# Reshaping a nanobody against a heavy metal transport protein

The target is a heavy metal transport/detoxification protein from Actinomycetes, or possibly one domain of it: MSSVSTTFTVNGMTCGHCVASVTEEISEIDGVQDVAVVLETGAVTVTSSHELDRASVEAAVTEAGYALT

The starting binder is a nanobody of 119 residues, numbered sequentially: QVQLVESGGGLVQAGGSLRLSCAASGISFILFAMGWYRQAPGKERELVAGIFIEDGETYYADSVKGRFTISRDNAKNTVYLQMNSLKPEDTAVYYCAALVEDEIYRLYWGQGTQVTVSS

Folding the sequences together gives this model.
Amino acid sequence: MSSVSTTFTVNGMTCGHCVASVTEEISEIDGVQDVAVVLETGAVTVTSSHELDRASVEAAVTEAGYALT
Amino acid sequence: QVQLVESGGGLVQAGGSLRLSCAASGISFILFAMGWYRQAPGKERELVAGIFIEDGETYYADSVKGRFTISRDNAKNTVYLQMNSLKPEDTAVYYCAALVEDEIYRLYWGQGTQVTVSS
Repeated sequence: MSSVSTTFTVNGMTCGHCVASVTEEISEIDGVQDVAVVLETGAVTVTSSHELDRASVEAAVTEAGYALT
Repeated sequence: QVQLVESGGGLVQAGGSLRLSCAASGISFILFAMGWYRQAPGKERELVAGIFIEDGETYYADSVKGRFTISRDNAKNTVYLQMNSLKPEDTAVYYCAALVEDEIYRLYWGQGTQVTVSS
């Protein structure tokens, strides 16, 4: 099995509940295996079975109430 | 190393009930939230229910509100999903997930437990 890790920057997360919302929406994208978030920088590292479409990640982050940088 | 172990899945008739358990171990970090997702064959994984550990706030997918209840054992890192009034469309693999804070936030997953609801 192979996996891909990609790091995105998410604007607007200020607390752990924000992190929870973002990770919940990203985890619904097909193929997502792991999500790690550095709250202080907004860095979100997604590990997935295949390279994710940036538009899909952007949609998930927007649905959670935030924005990709 | 954090591990999540689910149990309680199985076969049940429509209208029946099941209780899922998820035990988290290997925690030397802050357990921020736990929850349940499900994935039926050919469908995307969807959030079912979650609970924030500090304040006990719960949240549910619309499709399960009033039928499913998430709860936790305050003395342990264990959450439960009580599933009542089960429908065939609830058939899926149910995954436990935990959001753990250790300098950063990281989401951990269990291996999944099958729930099958027959008509």

The target's site combines a helix, from Gly16 to Glu28, with a strand, from Gln33 to Val38, and the adjoining Leu39. The binder's CDR3 pairs with the strand backbone to backbone, while CDR1, CDR2 and several framework residues meet the helix.

Every structure and outcome here is computed, with no laboratory measurement. Each trial modifies the baseline, meaning the best design so far.

## Trial 1: I104E and L107K

In terms of binding the target, I104E and L107K are predicted to make the binder far inferior to the baseline. In CDR3, Ile104 rests against target Val38, and Leu107 shares a backbone hydrogen bond with target Val35. The variant has no reliable pose. Two charges replacing hydrophobic side chains may disturb this strand pairing, though neither can be blamed alone.

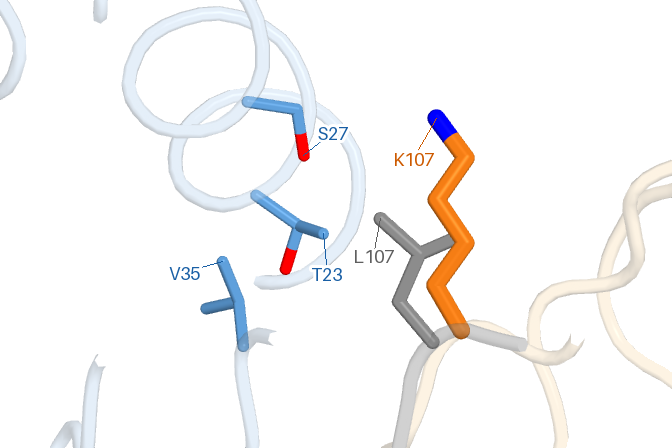
L107K near target Thr23, Ser27 and Val35, with the old side chain gray, the new one orange and target residues blue. Only one of the repeated predictions is pictured each time, with dashes for its possible hydrogen bonds; only those that persist from model to model count as bonds in the text.

## Trial 2: Y59H and L107K

With Y59H and L107K, predicted binding improves on the baseline. In CDR2, His59 keeps the tyrosine's hydrogen bond and packing with target Glu24, and Lys107 keeps the backbone bond to target Val35. These unchanged contacts do not explain the gain, but lysine is evidently tolerated here, casting suspicion on I104E in trial 1. Both replacements enter the baseline.

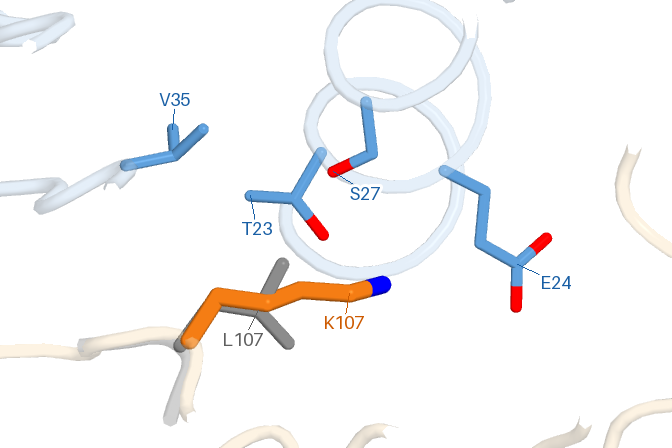
L107K near target Thr23, Glu24, Ser27 and Val35.

## Trial 3: F32Y and Y105V

In silico, F32Y and Y105V should lower affinity sharply. In CDR1, Phe32 covers target Gly16 and His17; tyrosine leaves His17 for target Val19 and Leu39. In CDR3, Val105 keeps the backbone bond to target Val37 but loses Tyr105's contact with target Gly16.

The binder's Tyr37 and Lys107 gain bonds to target Glu24, while its Tyr37 leaves target Ser27 and its Arg45 releases the backbone of target Ser27 and Val32. This suggests a shifted, less favorable fit.

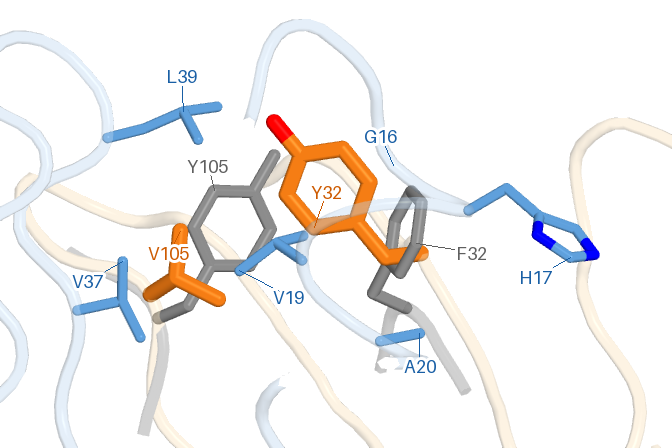
Y105V and F32Y near target Gly16, His17, Val19, Ala20, Val37 and Leu39.

## Trial 4: F32Y and I104F

F32Y and I104F are expected to leave the binder far inferior to the baseline. Phe104 reaches target Ala36 as well as Val38, and binder Phe52 gains contact with target Glu24. However, Tyr32 again loses target His17. That loss may outweigh the added packing, or the ring at 104 may itself fit poorly.

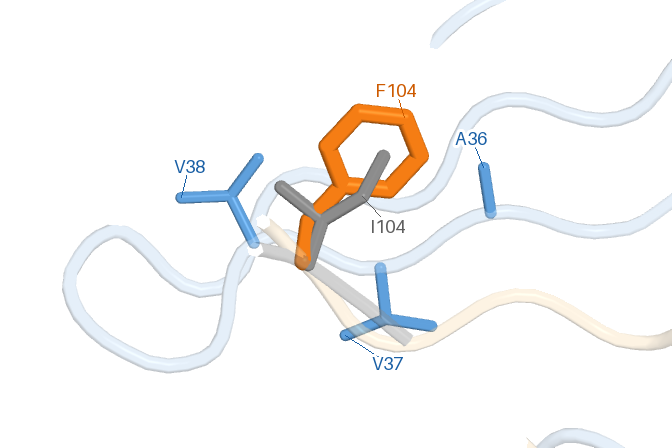
I104F near target Ala36, Val37 and Val38.

## Trial 5: F32N and I104W

For F32N and I104W, the prediction is weaker binding. Trp104 still lies against target Val38, but the small, polar Asn32 retains only target Gly16. Binder Asp55 now hydrogen-bonds to target His17, and binder Leu99 reaches target Thr23. These gains apparently cannot offset the change in side chains at 32 and 104.

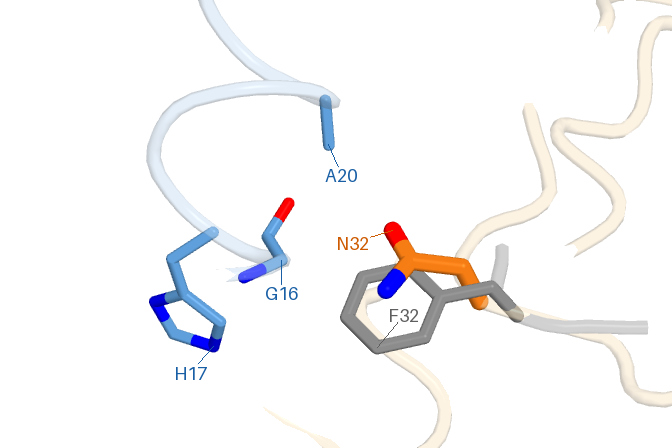
F32N near target Gly16, His17 and Ala20.

## Trial 6: F32T and I104V

Computed affinity falls steeply with F32T and I104V. Val104 keeps target Val38, whereas Thr32 loses target His17, which bonds to binder Asp55 instead. As in trial 3, binder Tyr37 and Lys107 engage target Glu24, and the framework gives up contacts with target Ser27 and Val32. Extra polar bonds seem a poor exchange for the earlier fit.

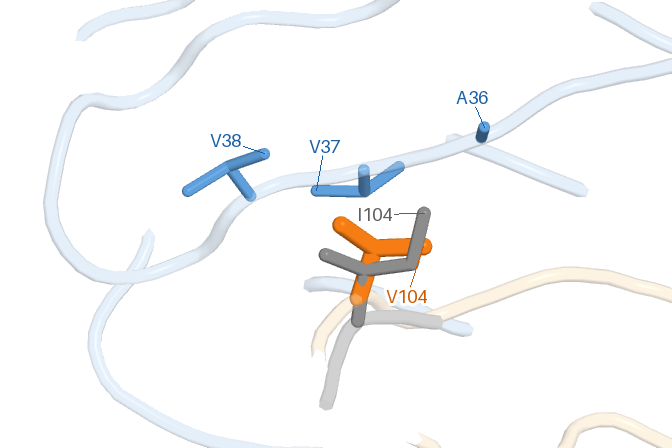
I104V near target Ala36, Val37 and Val38.

## Trial 7: F32Y and R106K

F32Y and R106K are predicted to make the binder inferior to the baseline. In CDR3, Arg106 forms a salt bridge with target Asp34, and lysine preserves it. Tyr32 once more loses target His17. That makes F32Y the likelier cause, perhaps because the added hydroxyl changes how the ring sits.

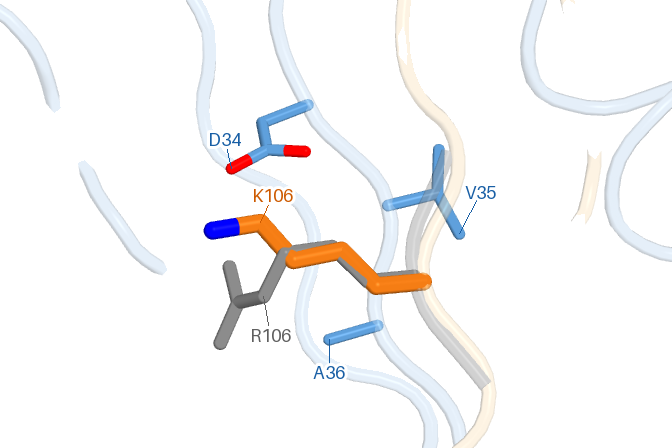
R106K near target Asp34, Val35 and Ala36.

## Trial 8: H59Y and K107V

H59Y and K107V yield better predicted binding than the baseline. Tyr59 contacts target Glu24 just as histidine does. Val107 keeps the backbone bond to target Val35 and adds packing against target Thr23. Valine's compact, branched side chain generally suits strands and plausibly fits this space between strand and helix.

This becomes the baseline. It differs from the start only by L107V, so the progress since then belongs to valine.

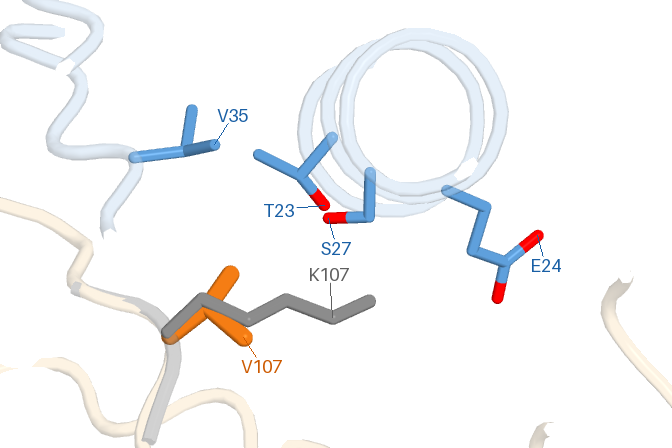
K107V near target Thr23, Glu24, Ser27 and Val35.

## Trial 9: F52Y and V107K

In silico, F52Y and V107K should reduce affinity. In CDR2, Tyr52 touches target His17 and Ala20, as phenylalanine does. Lys107 keeps its backbone bond but gives up target Thr23. The decline fits a preference for valine, although the hydroxyl at 52 may contribute.

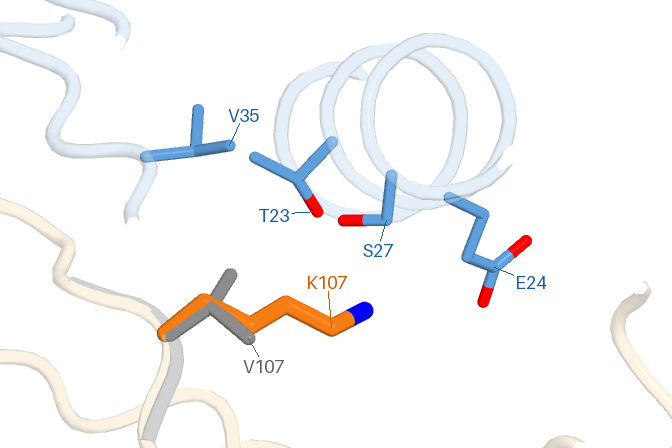
V107K near target Thr23, Glu24, Ser27 and Val35.

## Trial 10: E57N and V107N

In modelled binding, E57N and V107N leave the binder far below the baseline. Glu57 in CDR2 only grazes target His17, and asparagine has no stable contact. Asn107 retains both target Thr23 and Val35, so the contacts hardly explain so large a drop. A polar amide may suit that space less well than valine's methyl groups.

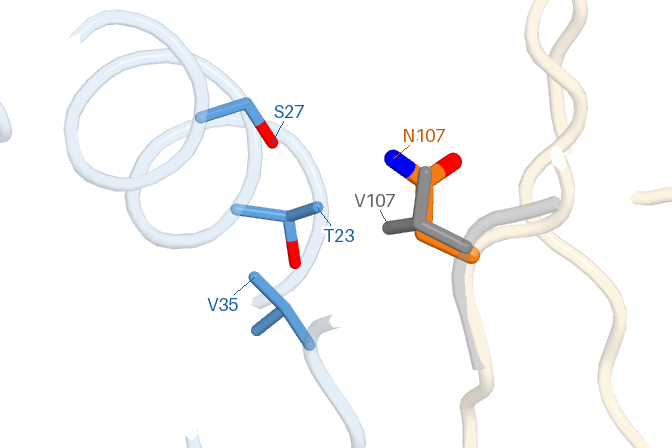
V107N near target Thr23, Ser27 and Val35.

## Trial 11: F52Y and I104E

For F52Y and I104E, the computed verdict is weaker binding. Tyr52 keeps its partners, and binder Tyr37 gains a hydrogen bond to the backbone of target Glu24. Glu104 merely brushes target Ala36, Val37 and Val38, where isoleucine sits firmly on Val38. A carboxylate is probably a poor match for that nonpolar surface.

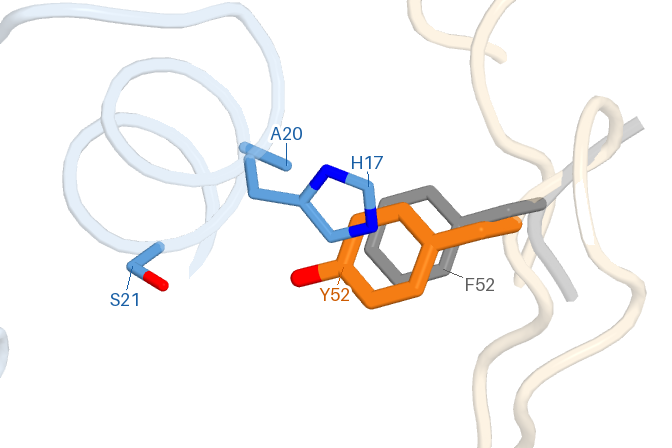
F52Y near target His17, Ala20 and Ser21.

## Trial 12: L99V and V107T

L99V and V107T should, by computation, cut affinity severely. Leu99 in CDR3 lies against target Val19 and Ala20, and Val107 against target Thr23. The variant cannot be placed with confidence. Shortening one side chain and making the other polar may loosen the hydrophobic grip on the helix.

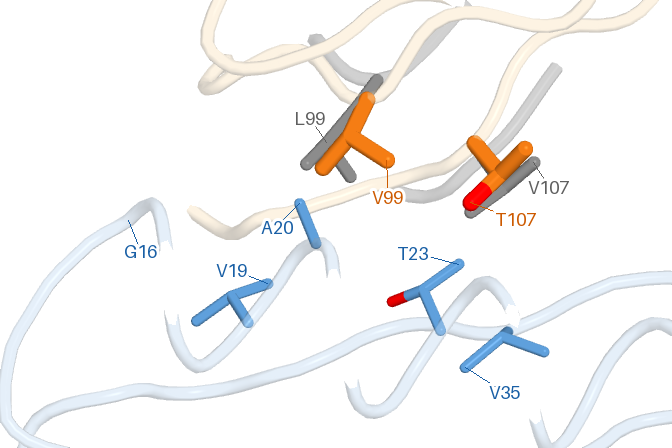
V107T and L99V near target Gly16, Val19, Ala20, Thr23 and Val35.

## Trial 13: F52Y and V100I

F52Y and V100I are expected to make the binder inferior to the baseline. Neither valine nor isoleucine at CDR3 position 100 holds a steady target contact, and Tyr52 retains target His17 and Ala20. The contacts leave the loss unexplained, but each variant carrying F52Y has declined, suggesting that the hydroxyl is unwelcome.

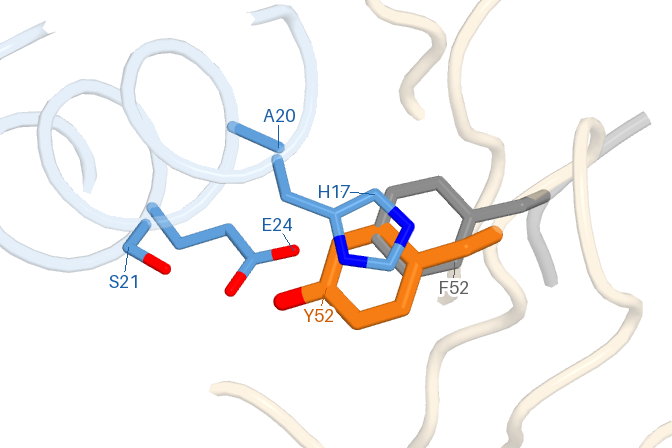
F52Y near target His17, Ala20, Ser21 and Glu24.

## Trial 14: D55S and Y59H

With D55S and Y59H, predicted binding is stronger than the baseline's. Ser55 in CDR2 gives up aspartate's faint contact with target His17, while His59 maintains the hydrogen bond and packing with target Glu24. No new contact accounts for the gain. Removing a negative charge might help against this acidic target, but neither replacement is isolated. Both join the baseline.

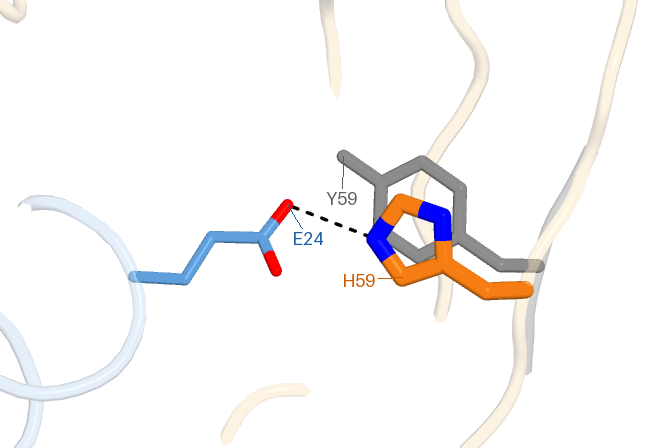
Y59H beside target Glu24.

## Trial 15: L99G and R106K

In silico, L99G and R106K should lower affinity greatly. Glycine removes the side chain covering target Val19 and Ala20, and no dependable pose emerges. Since Lys106 keeps the salt bridge to target Asp34 in trial 7, losing leucine is the likelier cause, consistent with trial 12.

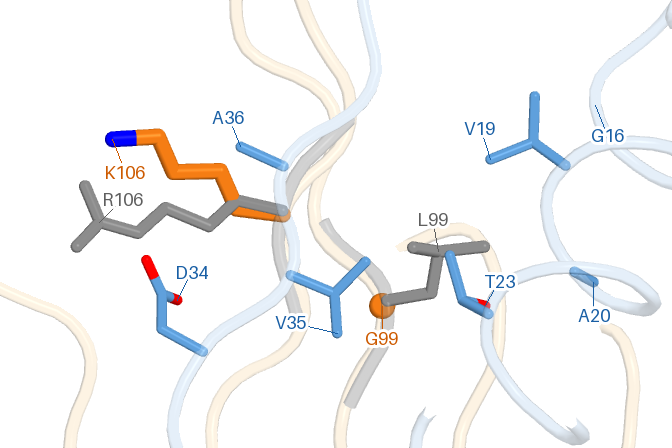
L99G and R106K, laid onto the earlier design's pose, near target Gly16, Val19, Ala20, Thr23, Asp34, Val35 and Ala36.

## Trial 16: Y105W and R106M

Y105W and R106M are predicted to leave the binder weaker than the baseline. Trp105 keeps all of tyrosine's contacts and adds packing on target Val37, and binder Trp109 gains a hydrogen bond to the backbone of target Gln33. Uncharged Met106 loses the salt bridge to target Asp34 and only skims target Val35 and Ala36. The missing charge pair is a plausible cause, though tryptophan's bulk could also matter.

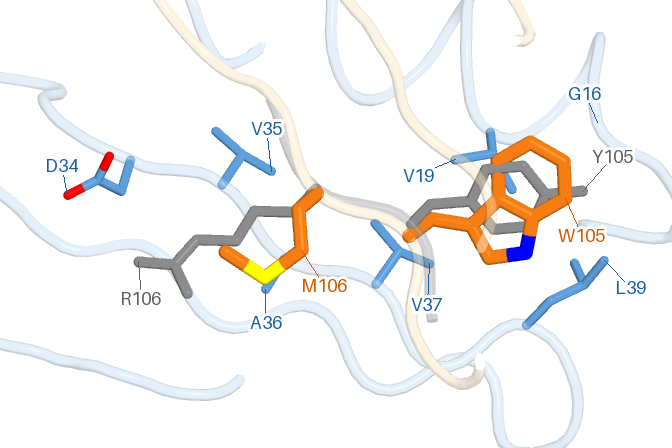
Y105W and R106M near target Gly16, Val19, Asp34, Val35, Ala36, Val37 and Leu39.

## The resulting design

The best design, from trial 14, carries D55S, Y59H and L107V. Its modelled interface is confident, and its predicted binding is far better than the start's.

Its sequence is: QVQLVESGGGLVQAGGSLRLSCAASGISFILFAMGWYRQAPGKERELVAGIFIESGETHYADSVKGRFTISRDNAKNTVYLQMNSLKPEDTAVYYCAALVEDEIYRVYWGQGTQVTVSS

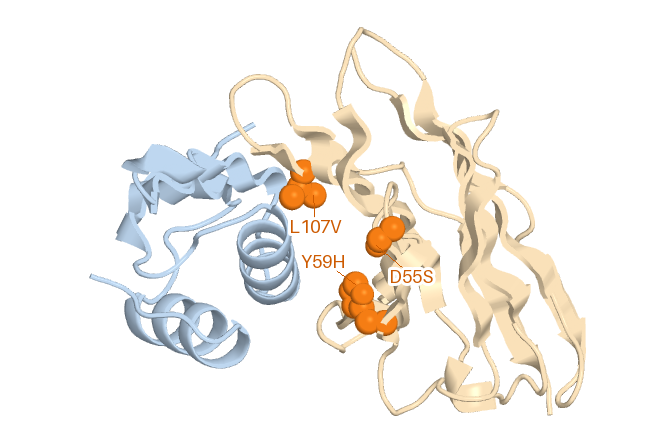
The final complex, with the target pale blue, the binder pale orange and side chains that differ from the start as orange spheres.

## What this target wants

Along the target's strand, the predictions favor backbone pairing through binder positions 105 and 107. Valine at 107, which also reaches target Thr23, is the best-supported replacement. They also favor Ile104 on target Val38, Tyr105 over target Gly16, Val19 and Leu39, and a positive charge at 106 facing target Asp34.

Along the helix, they favor nonpolar cover: binder Phe32 on target Gly16 and His17, Phe52 on target His17 and Ala20, and Leu99 on target Val19 and Ala20. Position 59 suits a ring that can hydrogen-bond to target Glu24, either histidine or tyrosine; histidine's gain in the final design comes together with Ser55. The framework's Tyr37, Arg45, Leu47 and Trp109 complete the interface around target Ser27, Glu28 and Val32.

The predictions discourage replacing Phe32, adding a hydroxyl at 52, shrinking 99 or 105, putting a negative charge at 104, or trading Val107 for a polar residue. Because these replacements come in pairs, each warning is an inference. Extra contacts alone are a poor guide, since several variants gain them while losing predicted affinity.